This site asks a binder to do two kinds of chemistry at once. On a helical face of a DUF721 domain-containing protein from candidate phyla bacteria, greasy methionine, isoleucine and tryptophan side chains lie among charged lysines, glutamates and an arginine. A binder has to cover the greasy parts without burying a charge that has no partner.

The target sequence: MNERMKNWQVVEKWAEIVGDRIAEHTRATGVDSKNLFVEVDNPMWQSQLFLMKESIIKKIKKYSVNIKDIKFHIASSSRSSEEHV

The starting binder, a nanobody: QVQLVETGGGLVQTGGSLRLSCKASGRTFNIEGMGWFRQAPGKERDFVAKISWSSGSTTYADSVKGRFTISRDNASNMVYLLMNNLKPEDTAVYYCAADNLDFKNPELPLLWSYWGQGTQVTVSS

Co-folded model of the target and the binder:
Amino acid sequence: MNERMKNWQVVEKWAEIVGDRIAEHTRATGVDSKNLFVEVDNPMWQSQLFLMKESIIKKIKKYSVNIKDIKFHIASSSRSSEEHV
Amino acid sequence: QVQLVETGGGLVQTGGSLRLSCKASGRTFNIEGMGWFRQAPGKERDFVAKISWSSGSTTYADSVKGRFTISRDNASNMVYLLMNNLKPEDTAVYYCAADNLDFKNPELPLLWSYWGQGTQVTVSS
Repeated sequence: MNERMKNWQVVEKWAEIVGDRIAEHTRATGVDSKNLFVEVDNPMWQSQLFLMKESIIKKIKKYSVNIKDIKFHIASSSRSSEEHV
Repeated sequence: QVQLVETGGGLVQTGGSLRLSCKASGRTFNIEGMGWFRQAPGKERDFVAKISWSSGSTTYADSVKGRFTISRDNASNMVYLLMNNLKPEDTAVYYCAADNLDFKNPELPLLWSYWGQGTQVTVSS
């Protein structure tokens, strides 16, 4: 079974998983072996989604059992992080 | 898409009882939370009650605890609101609501994706 394809399906299915209201304020941007990365357009939605993280991960398990966490961050402008390695 | 249709509204005397029904149709398999809000004339839409689809757990607004009971019938995609000991201040349009998430803090109408058209409840003194 292709585990990387299952993880990327979560990115594609983000709107279906969380519903139309949340999808208007978020974008799933990527995934690694254990984490889903989600941009959020304001702090109120970031706070609500943080409270719901466990419930969202439970829904994600229908697509991929490997994702253990979701990293939410505000994506209002440039966010080039200092990179290493 | 999800459609919600409320029934059971009407006129009732103070101290009386009424049961509202909400039927969900369409793509209901993704729904995790269903509930009721109400809106009196000139007021904001207020939270009444929520039931979790998967666990069956319930949450009530303080103003209705002990008087109202939310329940569901999984087989029929129905949610009910049993309203006992009705008071004139319960007069409002009652709306059924649903969402793909079961919010822990459900009182904000803006969090809910799907809404019914509402049913009028009038409690006479």

Nothing here was measured at the bench: every structure and outcome is a computed prediction. Residues are numbered sequentially along each chain, without an antibody numbering scheme.

At the start, the binder's CDR3 loop does most of the work. Its L101, F103, L110 and L111 cover the target's nonpolar patch around I22, W45 and M52, while its N100 and, from CDR1, N30 supply hydrogen bonds. Each mutant is built on the best design so far.

## Mutant 1: D102 and P109

The binder with D102->E/P109->E is predicted to be a much weaker hit than the starting design. In CDR3, D102 only grazes the target's M52 and P109 makes no lasting contact, yet the mutant has no reliable placement on the target. The contacts do not explain so large a loss.

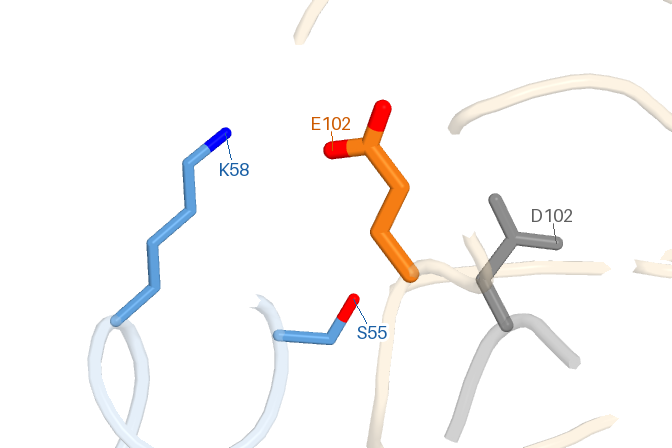
D102->E near the target's S55 and K58, with the old side chain gray, the new one orange and target residues blue. Throughout, dashed lines are the polar contacts of just the one model drawn; the discussion ignores those that don't recur across predictions.

## Mutant 2: N30, L110 and L111

Judged against the starting design, N30->S/L110->P/L111->G sharply diminishes predicted binding. N30 hydrogen-bonds through its backbone to the target's K59. L110 lies against the target's M44 and W45, with a backbone hydrogen bond to R21, and L111 meets W45 and Q48. The mutant finds no convincing pose, perhaps because it loses neighboring leucines while proline constrains the loop.

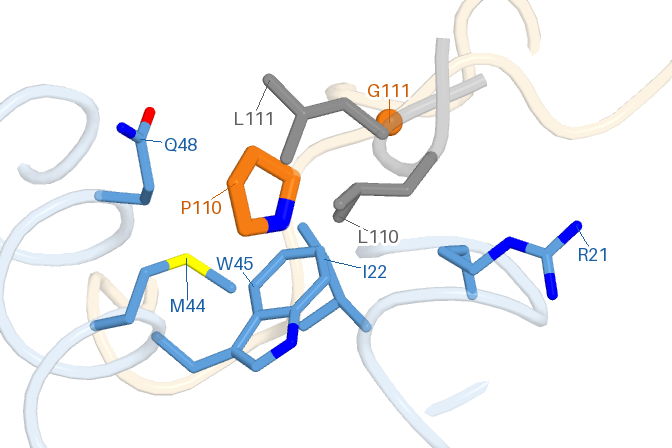
L110->P and L111->G laid onto the earlier pose, with the target's R21, M44, W45 and Q48.

## Mutant 3: K104 and L110

The outcome of K104->T/L110->P is a large predicted loss of binding. The binder's K104 only brushes the target's L51 and M52, so L110 has more contact to lose. No dependable complex emerges, and proline at 110 is the feature shared with the previous mutant.

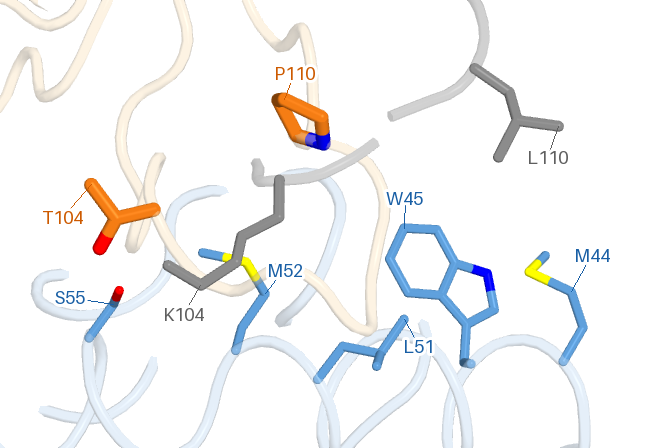
L110->P and K104->T laid onto the earlier pose, with the target's M44, W45, L51 and M52.

## Mutant 4: D102 and L110

With D102->E/L110->P, the modelled binder is a far weaker hit than the starting design. It again lacks a settled position. Proline has no backbone NH and little freedom to turn, which may suit the stretch beside the target's R21 and W45 poorly, but the longer acid at 102 could also be responsible.

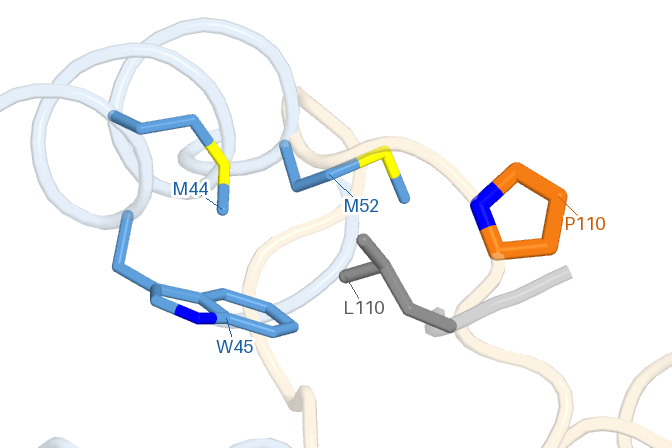
L110->P laid onto the earlier pose, with the target's M44, W45 and M52.

## Mutant 5: D102 and W112

Relative to the starting design, D102->E/W112->Y greatly reduces expected binding. Both replacements are conservative, and both CDR3 residues are peripheral, with D102 skimming the target's M52 and W112 its R21. The mutant nonetheless cannot be placed reliably, for reasons these light contacts do not reveal.

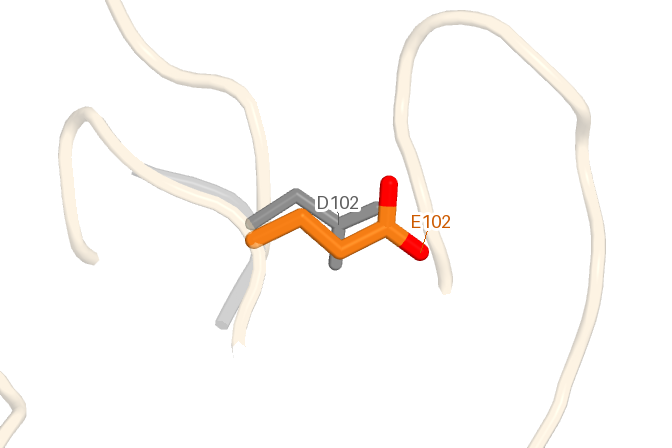
D102->E, with no target residue close enough to be drawn.

## Mutant 6: N100 and F103

The predicted result of N100->T/F103->Y is a steep loss of binding. The binder's N100 hydrogen-bonds to the backbone of the target's E16, rests on V18 and G19, and bonds through its own backbone to K59. F103 covers the target's I22 and M52. The new pose is uncertain: threonine may be too short to reach E16, or tyrosine's hydroxyl may sit badly on a greasy surface.

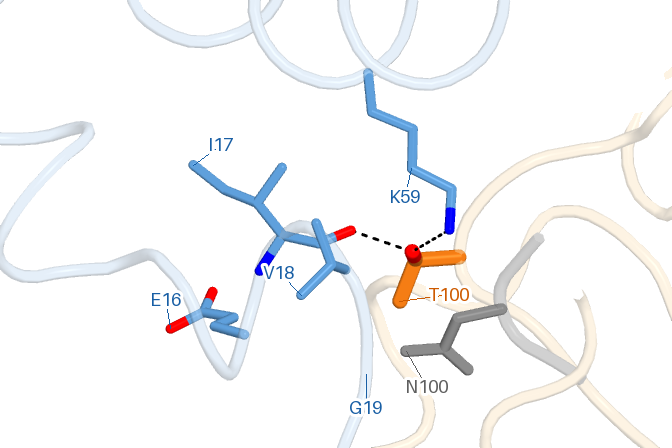
N100->T with the target's E16, V18, G19 and K59.

## Mutant 7: D102, F103 and L111

The binder carrying D102->E/F103->L/L111->G is expected to be a much weaker hit than the starting design. It trims side chains that cover the target's I22, M52, W45 and Q48, and yields no trustworthy pose. Lost coverage is one possible cause, but glutamate at 102 is present again, so neither trim can be blamed individually.

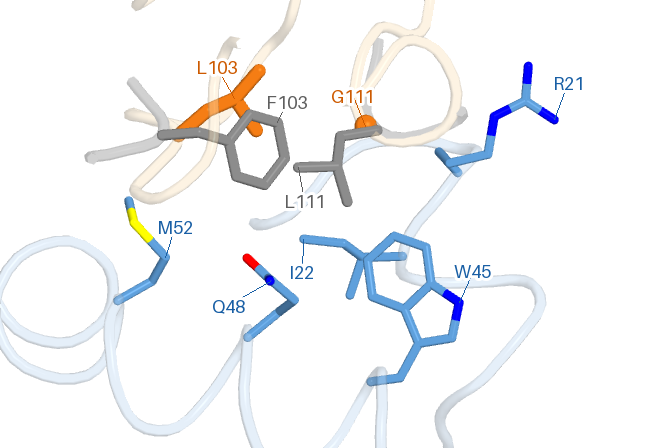
L111->G and F103->L laid onto the earlier pose, with the target's I22, W45, Q48 and M52.

## Mutant 8: N30 and D99

Judged against the starting design, N30->S/D99->T improves predicted binding. S30 keeps the backbone hydrogen bond to the target's K59, and T99 in CDR3, like the aspartate before it, makes no lasting contact.

The differences lie elsewhere. The binder's F29 and E32 now lean on the target's E16 and K59, respectively, and the backbone of D102 bonds to S55. Meanwhile, L101 leaves the target's I22 and L111 leaves Q48. This suggests that the loops settle differently, though either replacement could be the cause. Both are carried forward.

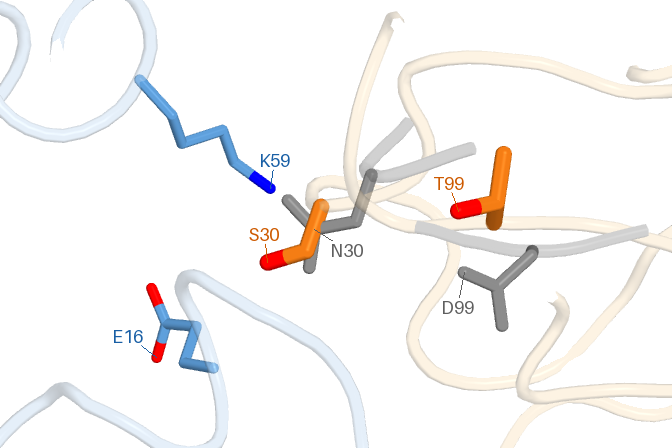
N30->S and D99->T with the target's E16 and K59.

## Mutant 9: F29, L111 and W112

The outcome of F29->R/L111->G/W112->Y is a predicted gain in binding. In CDR1, R29 gives up phenylalanine's contact with the target's E16, while neighboring S30 gains a hydrogen bond to it. G111 only grazes the target's M52, where leucine was resting, and Y112 stays at the fringe of R21. The backbone bond from D102 to the target's S55 disappears.

These contacts do not readily explain the gain, but a leucine at 111 is evidently dispensable in this setting. All three replacements stay.

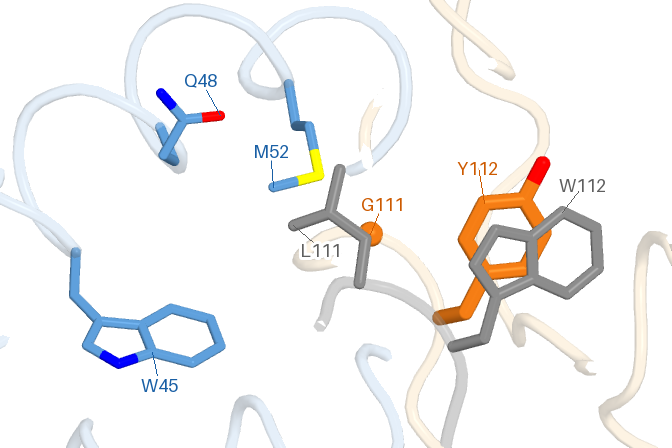
L111->G and W112->Y with the target's W45, Q48 and M52.

## Mutant 10: E32, L101 and L108

With E32->D/L101->F/L108->G, the binder is predicted to be a far weaker hit than the best design so far. E32 lies along the target's K59 and forms a salt bridge with K62, L101 fits against V18 and I56, and L108 brushes Q48 and L51. The mutant has no clear pose. A shorter acid may miss the lysine, a ring may crowd the leucine's space, or glycine may loosen CDR3.

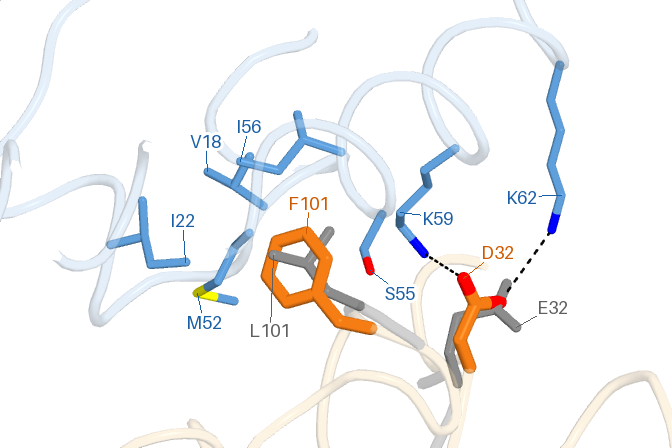
L101->F and E32->D with the target's V18, I56, K59 and K62.

## Mutant 11: D102 and L108

Compared with the best design so far, D102->E/L108->I strongly diminishes modelled binding. E102 makes a backbone hydrogen bond to the target's S55, which aspartate only grazed. However, I108 loses leucine's light contact with the target's L51, N100 comes off V18, and F103 comes off M52. The new bond may not offset the looser packing. Every mutant containing E102 has fared badly, although it never appears alone.

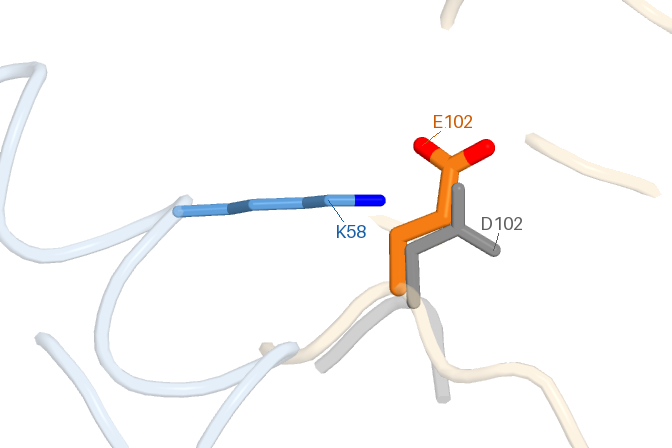
D102->E with the target's K58.

## Mutant 12: P109

P109->E brings a predicted gain in binding. Proline made no lasting contact, whereas E109 hydrogen-bonds through its backbone to the target's R21. The binder's Y112 gains a backbone bond to R21 too, and L108 settles against L51. In exchange, S30 loses its bond to the target's E16 and F103 its contact with M52.

This lone replacement earns the credit and is kept. No salt bridge appears, so the benefit may come from freeing the backbone more than from adding charge. The result also points suspicion in mutant 1 toward E102, though the background differs.

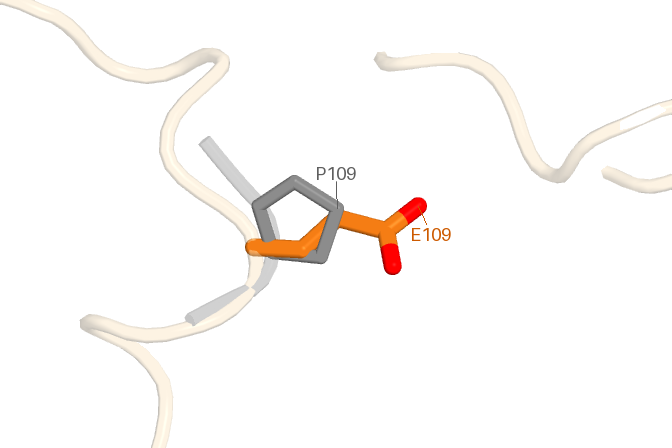
P109->E, with no target residue near enough to be drawn.

## Mutant 13: N100 and L110

The binder with N100->P/L110->V is expected to be a much weaker hit than the best design so far. P100 keeps the backbone bond to the target's K59 and touches V18, but loses asparagine's hydrogen bond to E16 and its contact with G19. V110 still meets the target's W45 and Q48 but falls short of M44.

Elsewhere, E32 swaps its packing on the target's K59 for a salt bridge, and L101 and F103 reach M52. L101 also leaves V18, and Y112 lets go of R21. The missing E16 bond is a plausible cause, consistent with mutant 6.

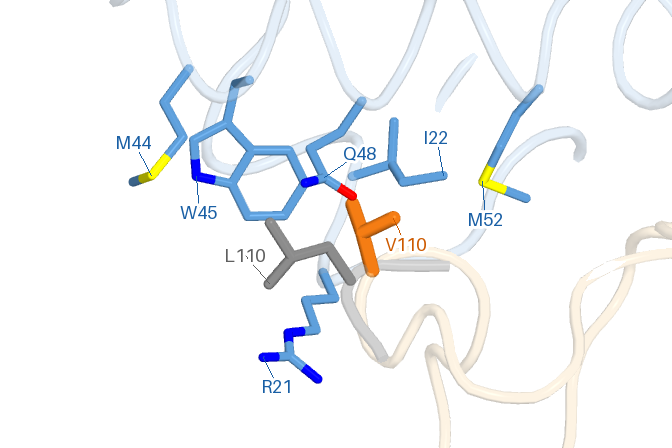
L110->V with the target's M44, W45 and Q48.

## Mutant 14: L110 and S113

Against the best design so far, L110->A/S113->D greatly weakens predicted binding. The binder's S113, in CDR3, nestles against the target's G19 and R21 and hydrogen-bonds to the backbone of D20 and R21. The mutant cannot be positioned with confidence. Aspartate would bring a negative charge next to D20, and alanine offers little cover for W45, so either could contribute.

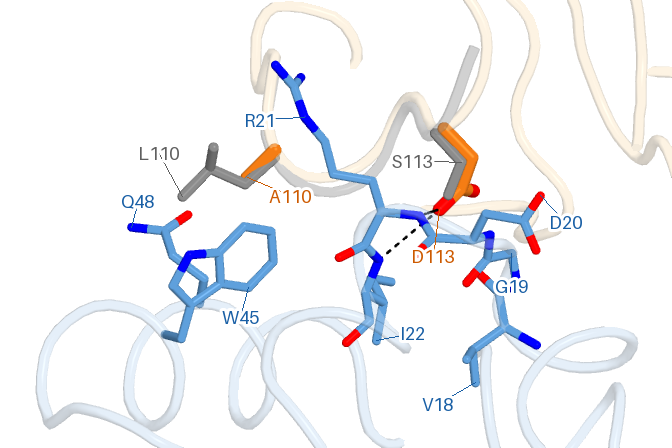
S113->D and L110->A with the target's G19, D20, R21 and W45.

## Mutant 15: L110 and G111

The computed outcome of L110->P/G111->K is a large loss of binding. L110 spans the target's M44, W45 and Q48, while G111 sits just off I22 and M52. No reliable complex results. Proline at 110 repeats an unfavorable pattern, and lysine may push a charge into nonpolar surroundings.

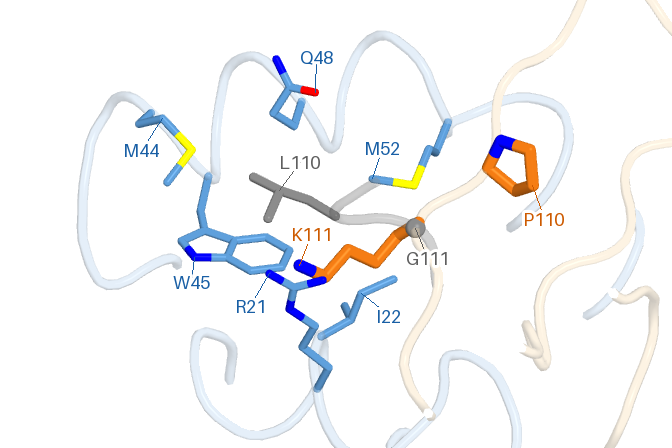
L110->P and G111->K laid onto the earlier pose, with the target's I22, M44, W45 and M52.

## Mutant 16: E32 and L101

With E32->I/L101->W, the modelled binder is a far weaker hit than the best design so far, and its placement is uncertain. Isoleucine cannot keep the salt bridge to the target's K62, and tryptophan may be too bulky for leucine's place against V18, S55 and I56. As in mutant 10, these positions change together, so their effects cannot be separated.

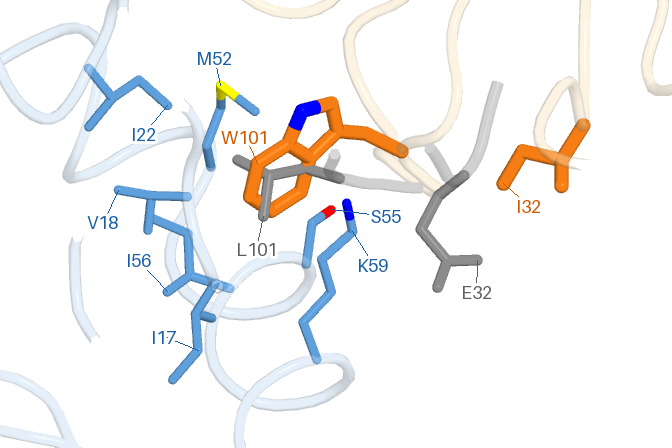
L101->W and E32->I with the target's V18, S55, I56 and K59.

## Mutant 17: F103 and L110

Judged against the best design so far, F103->L/L110->N improves predicted binding. L103 rests on the target's M52, and the backbone bond to S55 passes from binder position 103 to K104. N110 gives up the target's M44 but stays against W45 and hydrogen-bonds to Q48. The binder's S113 adds contact with D20, while L101 leaves V18 and both E109 and Y112 lose their bonds to R21.

Asparagine is close to leucine in size, so it may preserve cover of W45 while giving glutamine a polar partner. Neither replacement is isolated, and both are kept.

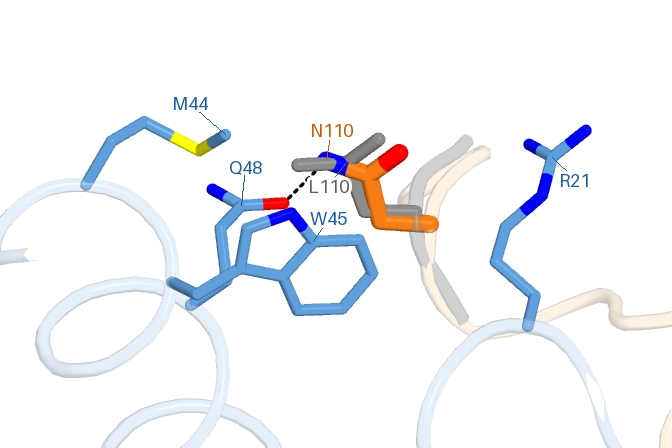
L110->N with the target's R21, M44, W45 and Q48.

## What the target wants

The best design overall is mutant 17, which carries F29->R/N30->S/D99->T/F103->L/P109->E/L110->N/L111->G/W112->Y. It has a confidently modelled interface and is predicted to bind far better than the starting design.

Its sequence: QVQLVETGGGLVQTGGSLRLSCKASGRTRSIEGMGWFRQAPGKERDFVAKISWSSGSTTYADSVKGRFTISRDNASNMVYLLMNNLKPEDTAVYYCAATNLDLKNPELENGYSYWGQGTQVTVSS

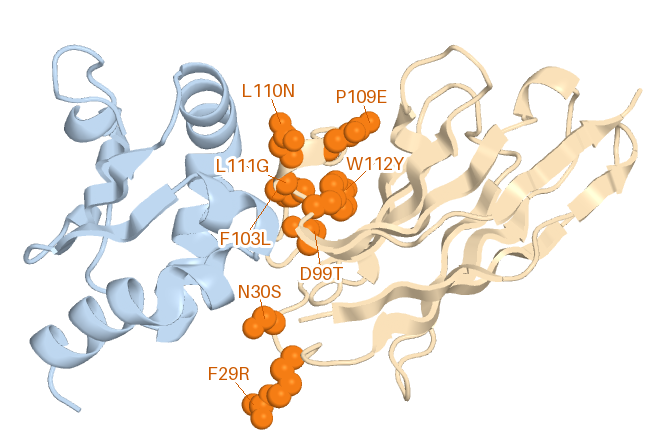
The final complex, with the target pale blue, the binder pale orange and side chains that differ from the start as orange spheres.

The predictions favor moderate nonpolar side chains at the center. Leucines at binder positions 101, 103 and 108 cover the target's I56, M52 and L51, respectively. At 110, asparagine or leucine covers the target's W45, with asparagine also bonding to Q48.

Around that center, they favor well-matched polar groups. The binder's N100 and S113 hydrogen-bond to the target's backbone at E16 and at D20 and R21. Its E32, D102 and K104 form salt bridges with the target's K62, K58 and E54, respectively, while backbone bonds hold S55 and K59. Glutamate is preferred to proline at binder position 109, the only replacement tested alone.

The predictions disfavor mutants with glutamate at 102, proline, alanine or valine at 110, aromatic rings at 101, aspartate at 113 or lysine at 111, as well as those that replace E32 or N100. These warnings all come from combined replacements and deserve some caution, since several changes in the final design first appeared in mutants that fared badly.